Side-chain replacements in an antibody Fv against SdhE

The target was the FAD assembly factor SdhE from Hyphomicrobiales. All structures and changes in binding were computed, not measured.

Target sequence: MDMESDAHTVRLRRLKFRAWHRGIREMDLIFGRFADARLAELDEADLAAFEVLLDEQDKDVFSWYCGEVPLPPEHDTPFFAKLRAFPVHQM

Starting Fv: VH: QVQLQQSGSEMARPGASVKLPCKASGDDDIILFFHWVKQRHGHGPEWIGNILYLFGKINYAEKFKNKVTLTVDRSSRTVYMHLSRLTSEDSAVYYCTRREGGKYFTYWGQGTSLTVSS VL: DILMTQTPLSLPVSLGDQASISCRSSQNLKYSNGYTYLEWYLQRPGQSPKLLIYKSSNRSSGVPDRFSGSGSGTDFTLKISRVEAEDLGIYYCFQYPTYPFTFGGGTKLEIK

Numbering runs sequentially along each chain. Binder residues are marked heavy or light, and unmarked residues are the target's.

The starting design sat across several helices and an adjoining loop. Heavy CDR-H1 lay against Tyr65, Cys66, Glu68 and His89, while CDR-H2 covered Glu26, Leu29, Ile30 and Phe62 and shared Cys66 and His89. Light CDR-L1 and CDR-L3 met the loop from Glu68 to Pro70. Each round was built on, and compared with, the best design so far, called the template.

Round 1. The light N33K variant had a far higher predicted affinity than the starting design. In CDR-L1, light Asn33 had only grazed Pro70. The lysine formed a salt bridge with Glu56 and packed against Trp64. Its length probably suited this spot, providing a hydrocarbon stretch for the indole ring and a positive tip for the carboxylate. This variant became the template.

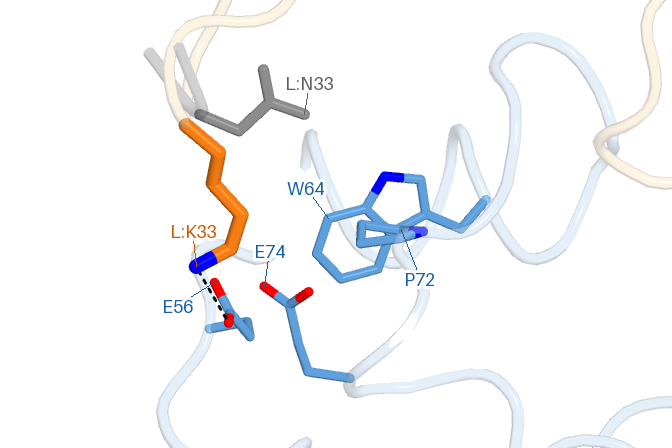
Light N33K near Glu56 and Trp64, with the old side chain in gray, the new one in orange and target residues in blue. These views use one predicted model apiece and draw its polar contacts as dashes; the text counts only contacts that most of the models share.

Round 2. The effect of light S32G on predicted binding was detrimental. Light Ser32, in CDR-L1, had hydrogen-bonded to Asp60, which glycine hardly reached. Heavy Arg99 and heavy Gly102 gained contacts with Glu68 and Gly67, but these apparently did not make up for the missing hydroxyl or a more flexible loop. The serine stayed.

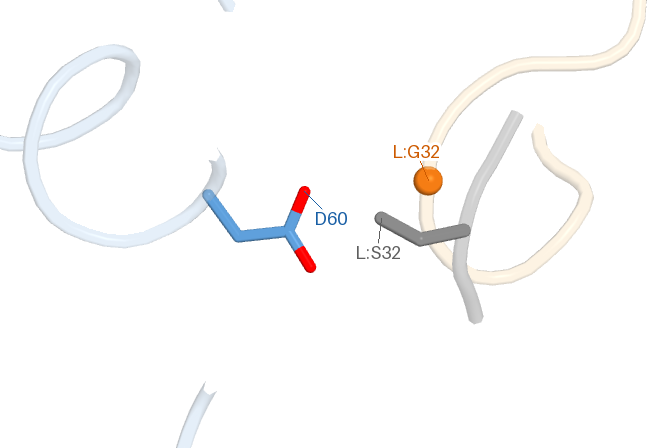
Light S32G beside Asp60.

Round 3. The heavy I31L change was neutral for modelled binding. Leucine packed on Tyr65 and Arg84 just as isoleucine had at this CDR-H1 position, and heavy Leu54 picked up Val88. The site seemed indifferent to where the side chain branched. The template was unchanged.

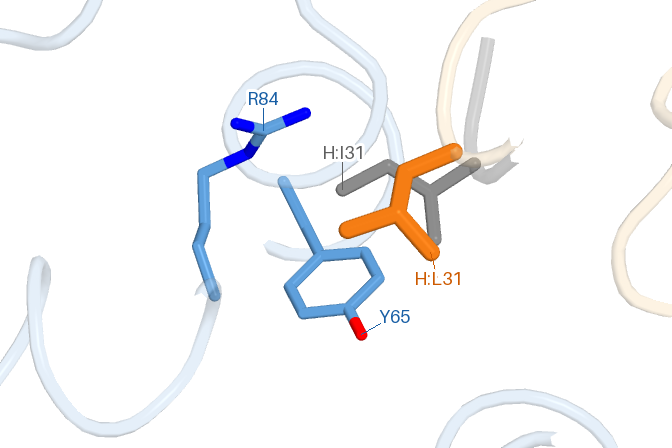
Heavy I31L with Tyr65 and Arg84.

Round 4. When heavy G101L/light Y96R was introduced, the predicted complex was about as tight as before. In CDR-H3, heavy Gly101 had only brushed Gly67 and Arg84, whereas leucine packed on Arg84. In CDR-L3, light Tyr96 had rested on Val69, and arginine instead hydrogen-bonded to the Glu68 backbone. Both replacements might have been inconsequential, or they might have cancelled. Neither was kept.

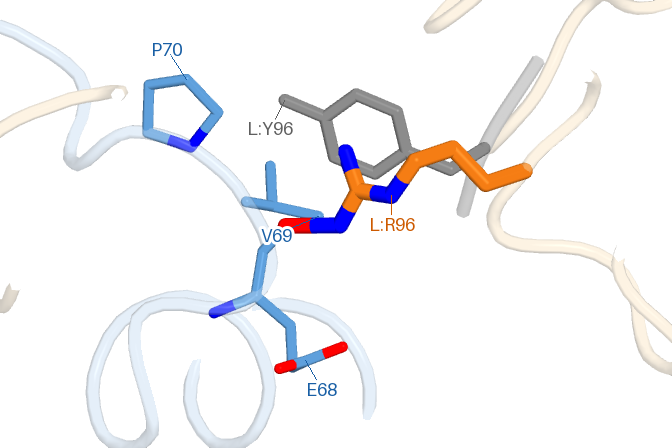
Light Y96R by Glu68, Val69 and Pro70.

Round 5. Upon heavy L54T, the complex was predicted to form about as readily. Threonine preserved this CDR-H2 position's packing against His89, suggesting that a smaller, more polar side chain was enough. New contacts elsewhere with Arg84, Glu68 and Lys59 brought no net benefit, and the leucine remained.

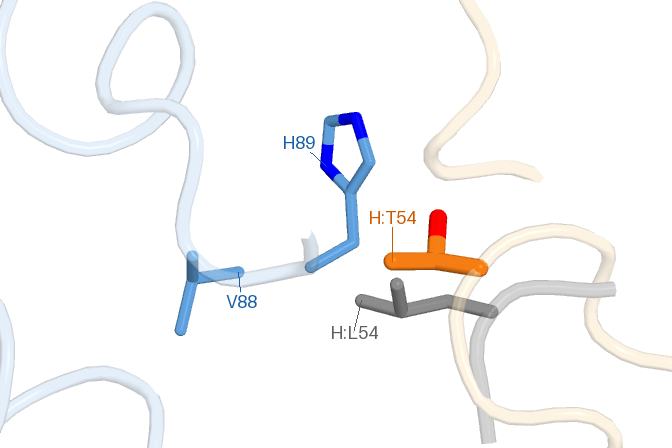
Heavy L54T near Val88 and His89.

Round 6. The heavy G101Y/light T98N variant had a higher predicted affinity than the template. Where glycine had made only glancing contact, heavy Tyr101 packed on Cys66, Gly67 and Arg84 and hydrogen-bonded to the Trp64 backbone. Heavy Leu54 also reached Val88. Light position 98, in CDR-L3, had no lasting target contact as threonine or asparagine. A ring filling space and placing a hydroxyl at the helix end was a plausible explanation, but neither replacement was tested alone. Both entered the template.

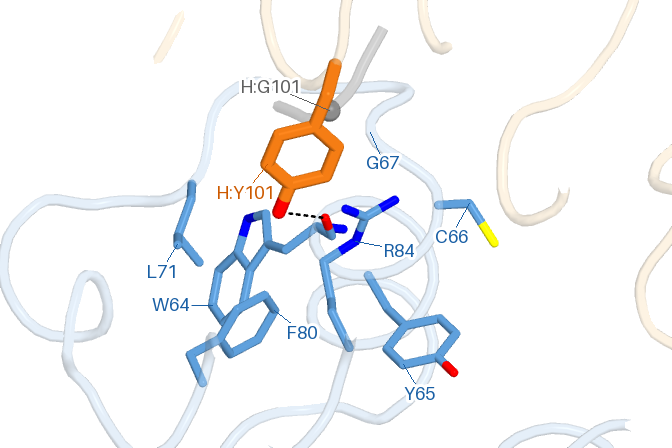
Heavy G101Y among Trp64, Cys66, Gly67 and Arg84.

Round 7. The effect of light Y96R alone on computed binding was unfavorable. As in round 4, packing on Val69 gave way to a hydrogen bond with the Glu68 backbone. Heavy Ile31 also gained a backbone hydrogen bond to Arg84. Covering the valine with a ring was probably worth more than these polar contacts. Heavy G101L may have masked that cost earlier, although the template had since changed. The tyrosine was retained.

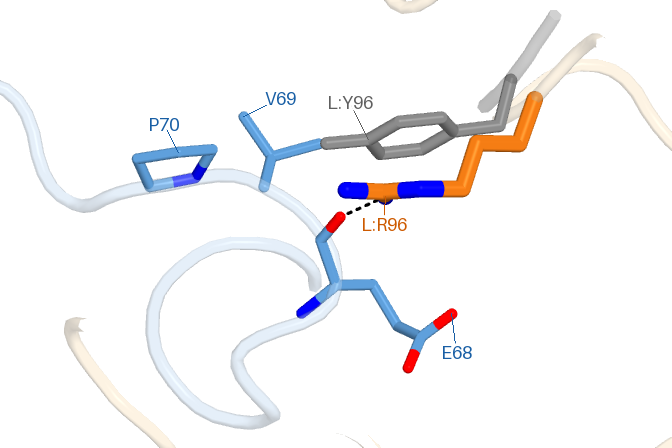
Light Y96R against Glu68, Val69 and Pro70.

Round 8. The heavy I31N change was neutral for predicted binding. Isoleucine had packed on Tyr65, Cys66 and Arg84. Asparagine kept the Tyr65 contact and hydrogen-bonded to the Arg84 backbone, apparently an even exchange of nonpolar surface for a polar bond. It was not adopted.

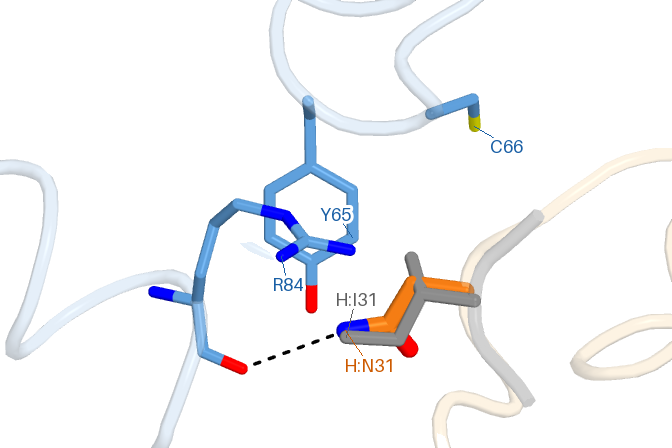
Heavy I31N with Tyr65, Cys66 and Arg84.

Round 9. When heavy I31N/Y104M was introduced, the modelled complex was much weaker. This time heavy Asn31 only skimmed Cys66 and Arg84. Heavy Tyr104, in CDR-H3, had made no stable target contact, and methionine merely brushed Glu68. Heavy His35 lost its hydrogen bond to Glu68 and heavy Leu54 left Val88, while heavy Arg99 and heavy Tyr101 found Gly67 and Leu71. Since heavy I31N alone had been neutral, suspicion fell on the methionine or the combination. The tyrosine may have supported the binding loops from within the Fv. The pair was dropped.

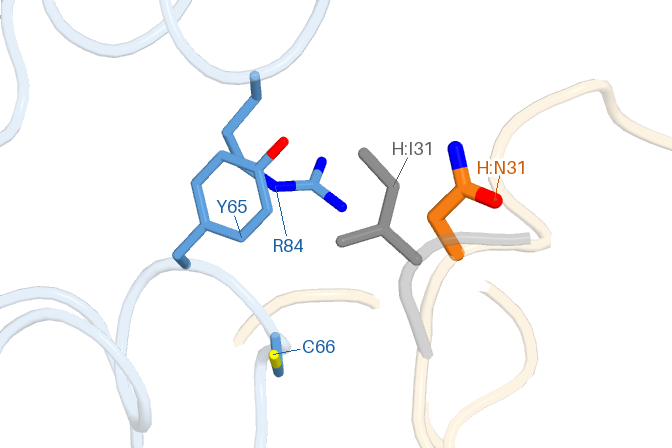
Heavy I31N near Tyr65, Cys66 and Arg84.

Round 10. Upon light Y99H, the complex was expected to form about as readily as before. This CDR-L3 tyrosine had hydrogen-bonded to Glu68 in the starting design but only grazed it in the template. Histidine made no persistent contact, so there had probably been little to lose. The template stood.

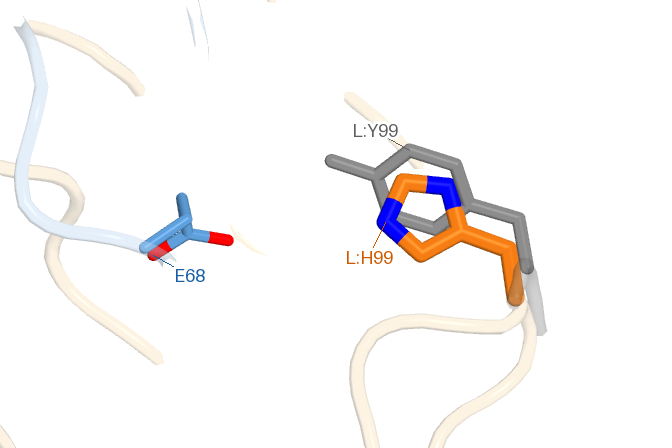
Light Y99H near Glu68.

Round 11. The heavy I31N/light Y96R variant had a lower predicted affinity than the template. Heavy Asn31 gave up the isoleucine's Cys66 contact but packed on Tyr65 and hydrogen-bonded to both Tyr65 and the Arg84 backbone. Light Arg96 again traded Val69 for the Glu68 backbone. Rounds 7 and 8 pointed to the arginine as the liability. Neither was carried forward.

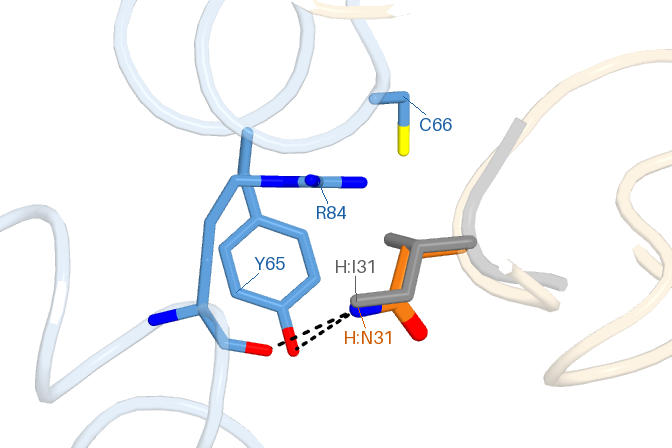
Heavy I31N alongside Tyr65, Cys66 and Arg84.

Round 12. The effect of heavy I31N/F33L on modelled binding was detrimental. Heavy Asn31 made the same contacts as in round 11. In CDR-H1, heavy Leu33 touched Cys66 and Glu68, as phenylalanine had. Heavy Leu54 lost Val88, while heavy Lys57 and light Phe101 gained packing on Glu26 and Glu68. These shifts did not clearly explain the decline. With asparagine tolerated alone, the smaller leucine may have filled the site less well than the flat ring. The pair was set aside.

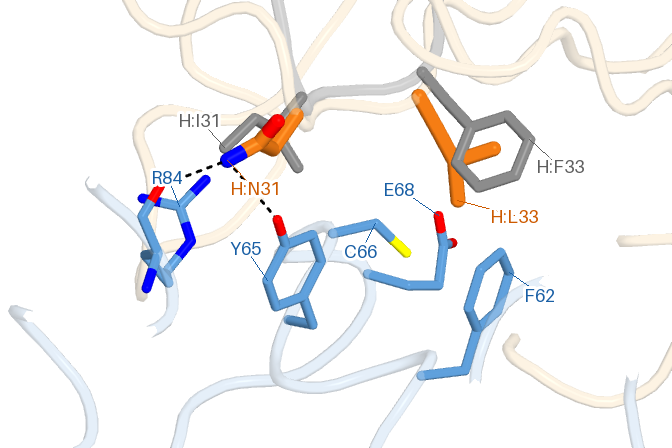
Heavy I31N/F33L with Phe62, Tyr65, Cys66, Glu68 and Arg84.

Round 13. The heavy I31N/light S56V change was neutral for computed binding. Heavy Asn31 again replaced the isoleucine's broader packing with a Tyr65 contact and a bond to the Arg84 backbone. Light position 56, in CDR-L2, did not engage the target as serine or valine, so the added hydrophobicity presumably had no partner. Neither was kept.

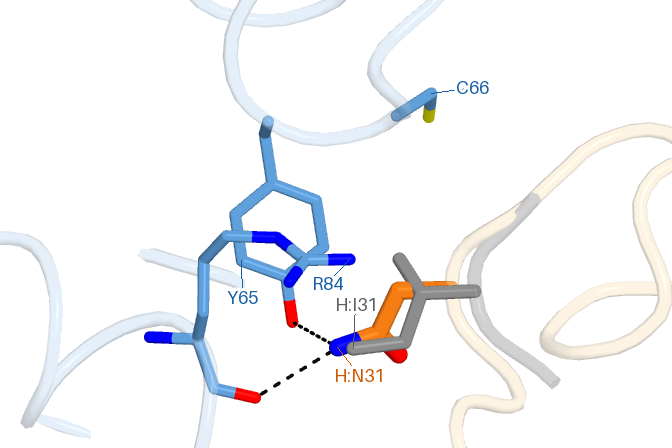
Heavy I31N next to Tyr65, Cys66 and Arg84.

Round 14. When heavy I31N/light N58D was introduced, the predicted complex was about as tight. Heavy Asn31 packed on Tyr65 and formed both hydrogen bonds seen in round 11, without a net advantage over isoleucine. Light position 58, also in CDR-L2, had no consistent target contact before or after, which probably explained why the new charge was tolerated. The template was unchanged.

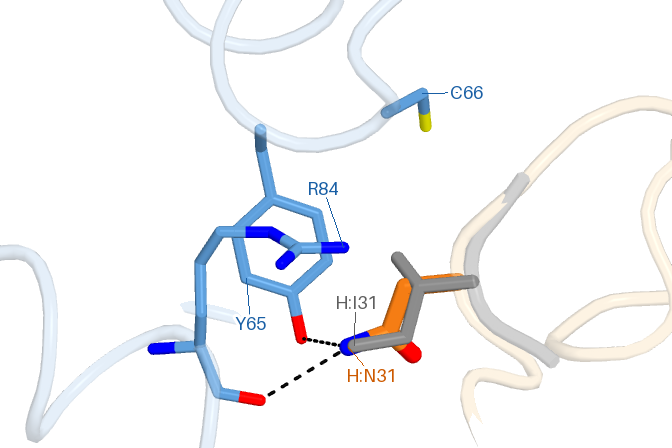
Heavy I31N by Tyr65, Cys66 and Arg84.

Round 15. Upon light Y35D, the complex was predicted to form about as readily. Light Tyr35, in CDR-L1, had just reached Pro73, and aspartate lost that touch. The ring seemed too peripheral to contribute much. The replacement was not adopted.

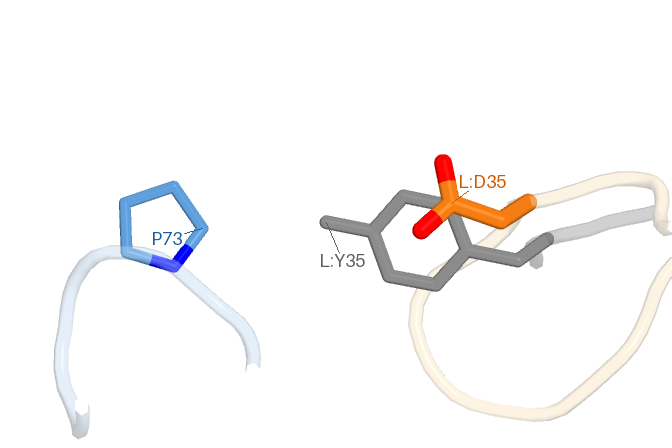
Light Y35D near Pro73.

The best design was the round 6 variant, carrying heavy G101Y and light N33K/T98N. Its predicted binding was far better than the start's, with moderate confidence in the modelled interface.

Final Fv: VH: QVQLQQSGSEMARPGASVKLPCKASGDDDIILFFHWVKQRHGHGPEWIGNILYLFGKINYAEKFKNKVTLTVDRSSRTVYMHLSRLTSEDSAVYYCTRREYGKYFTYWGQGTSLTVSS VL: DILMTQTPLSLPVSLGDQASISCRSSQNLKYSKGYTYLEWYLQRPGQSPKLLIYKSSNRSSGVPDRFSGSGSGTDFTLKISRVEAEDLGIYYCFQYPNYPFTFGGGTKLEIK

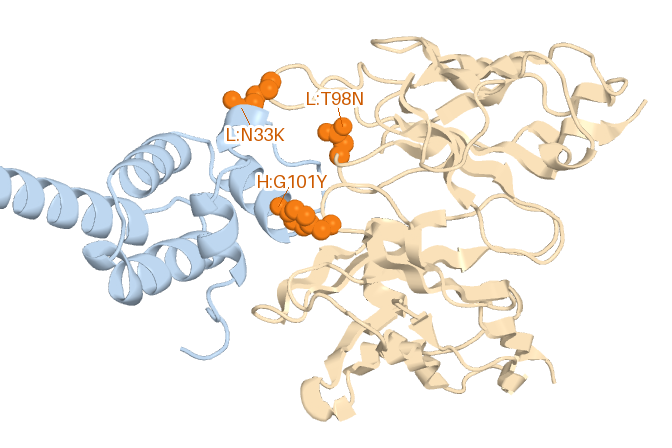
The whole final complex, with the target in pale blue, the binder in pale orange and side chains differing from the start as orange spheres.

For this target, the predictions favored a long, positive side chain at light 33 for Glu56 and Trp64, a hydroxyl at light 32 for Asp60, and an aromatic at light 96 over Val69. They also favored tyrosine at heavy 101, by the Trp64 to Gly67 stretch, phenylalanine at heavy 33 and tyrosine at heavy 104, though these positions were changed only in pairs. The final model also relied on untested contacts: nonpolar heavy Leu52 and heavy Phe55 over Phe62, Cys66, Leu29 and Ile30, hydrogen bonds from heavy His35 and heavy Asn50 to Glu68, and salt bridges from heavy Asp29 to Arg84 and heavy Lys57 to Glu26. Heavy 31 and 54 and light 35, 56, 58 and 99 tolerated the replacements tried without gaining from them. The predictions argued against removing the light 32 hydroxyl, trading the light 96 ring for arginine and, less certainly, replacing the rings at heavy 33 or 104 with aliphatic side chains.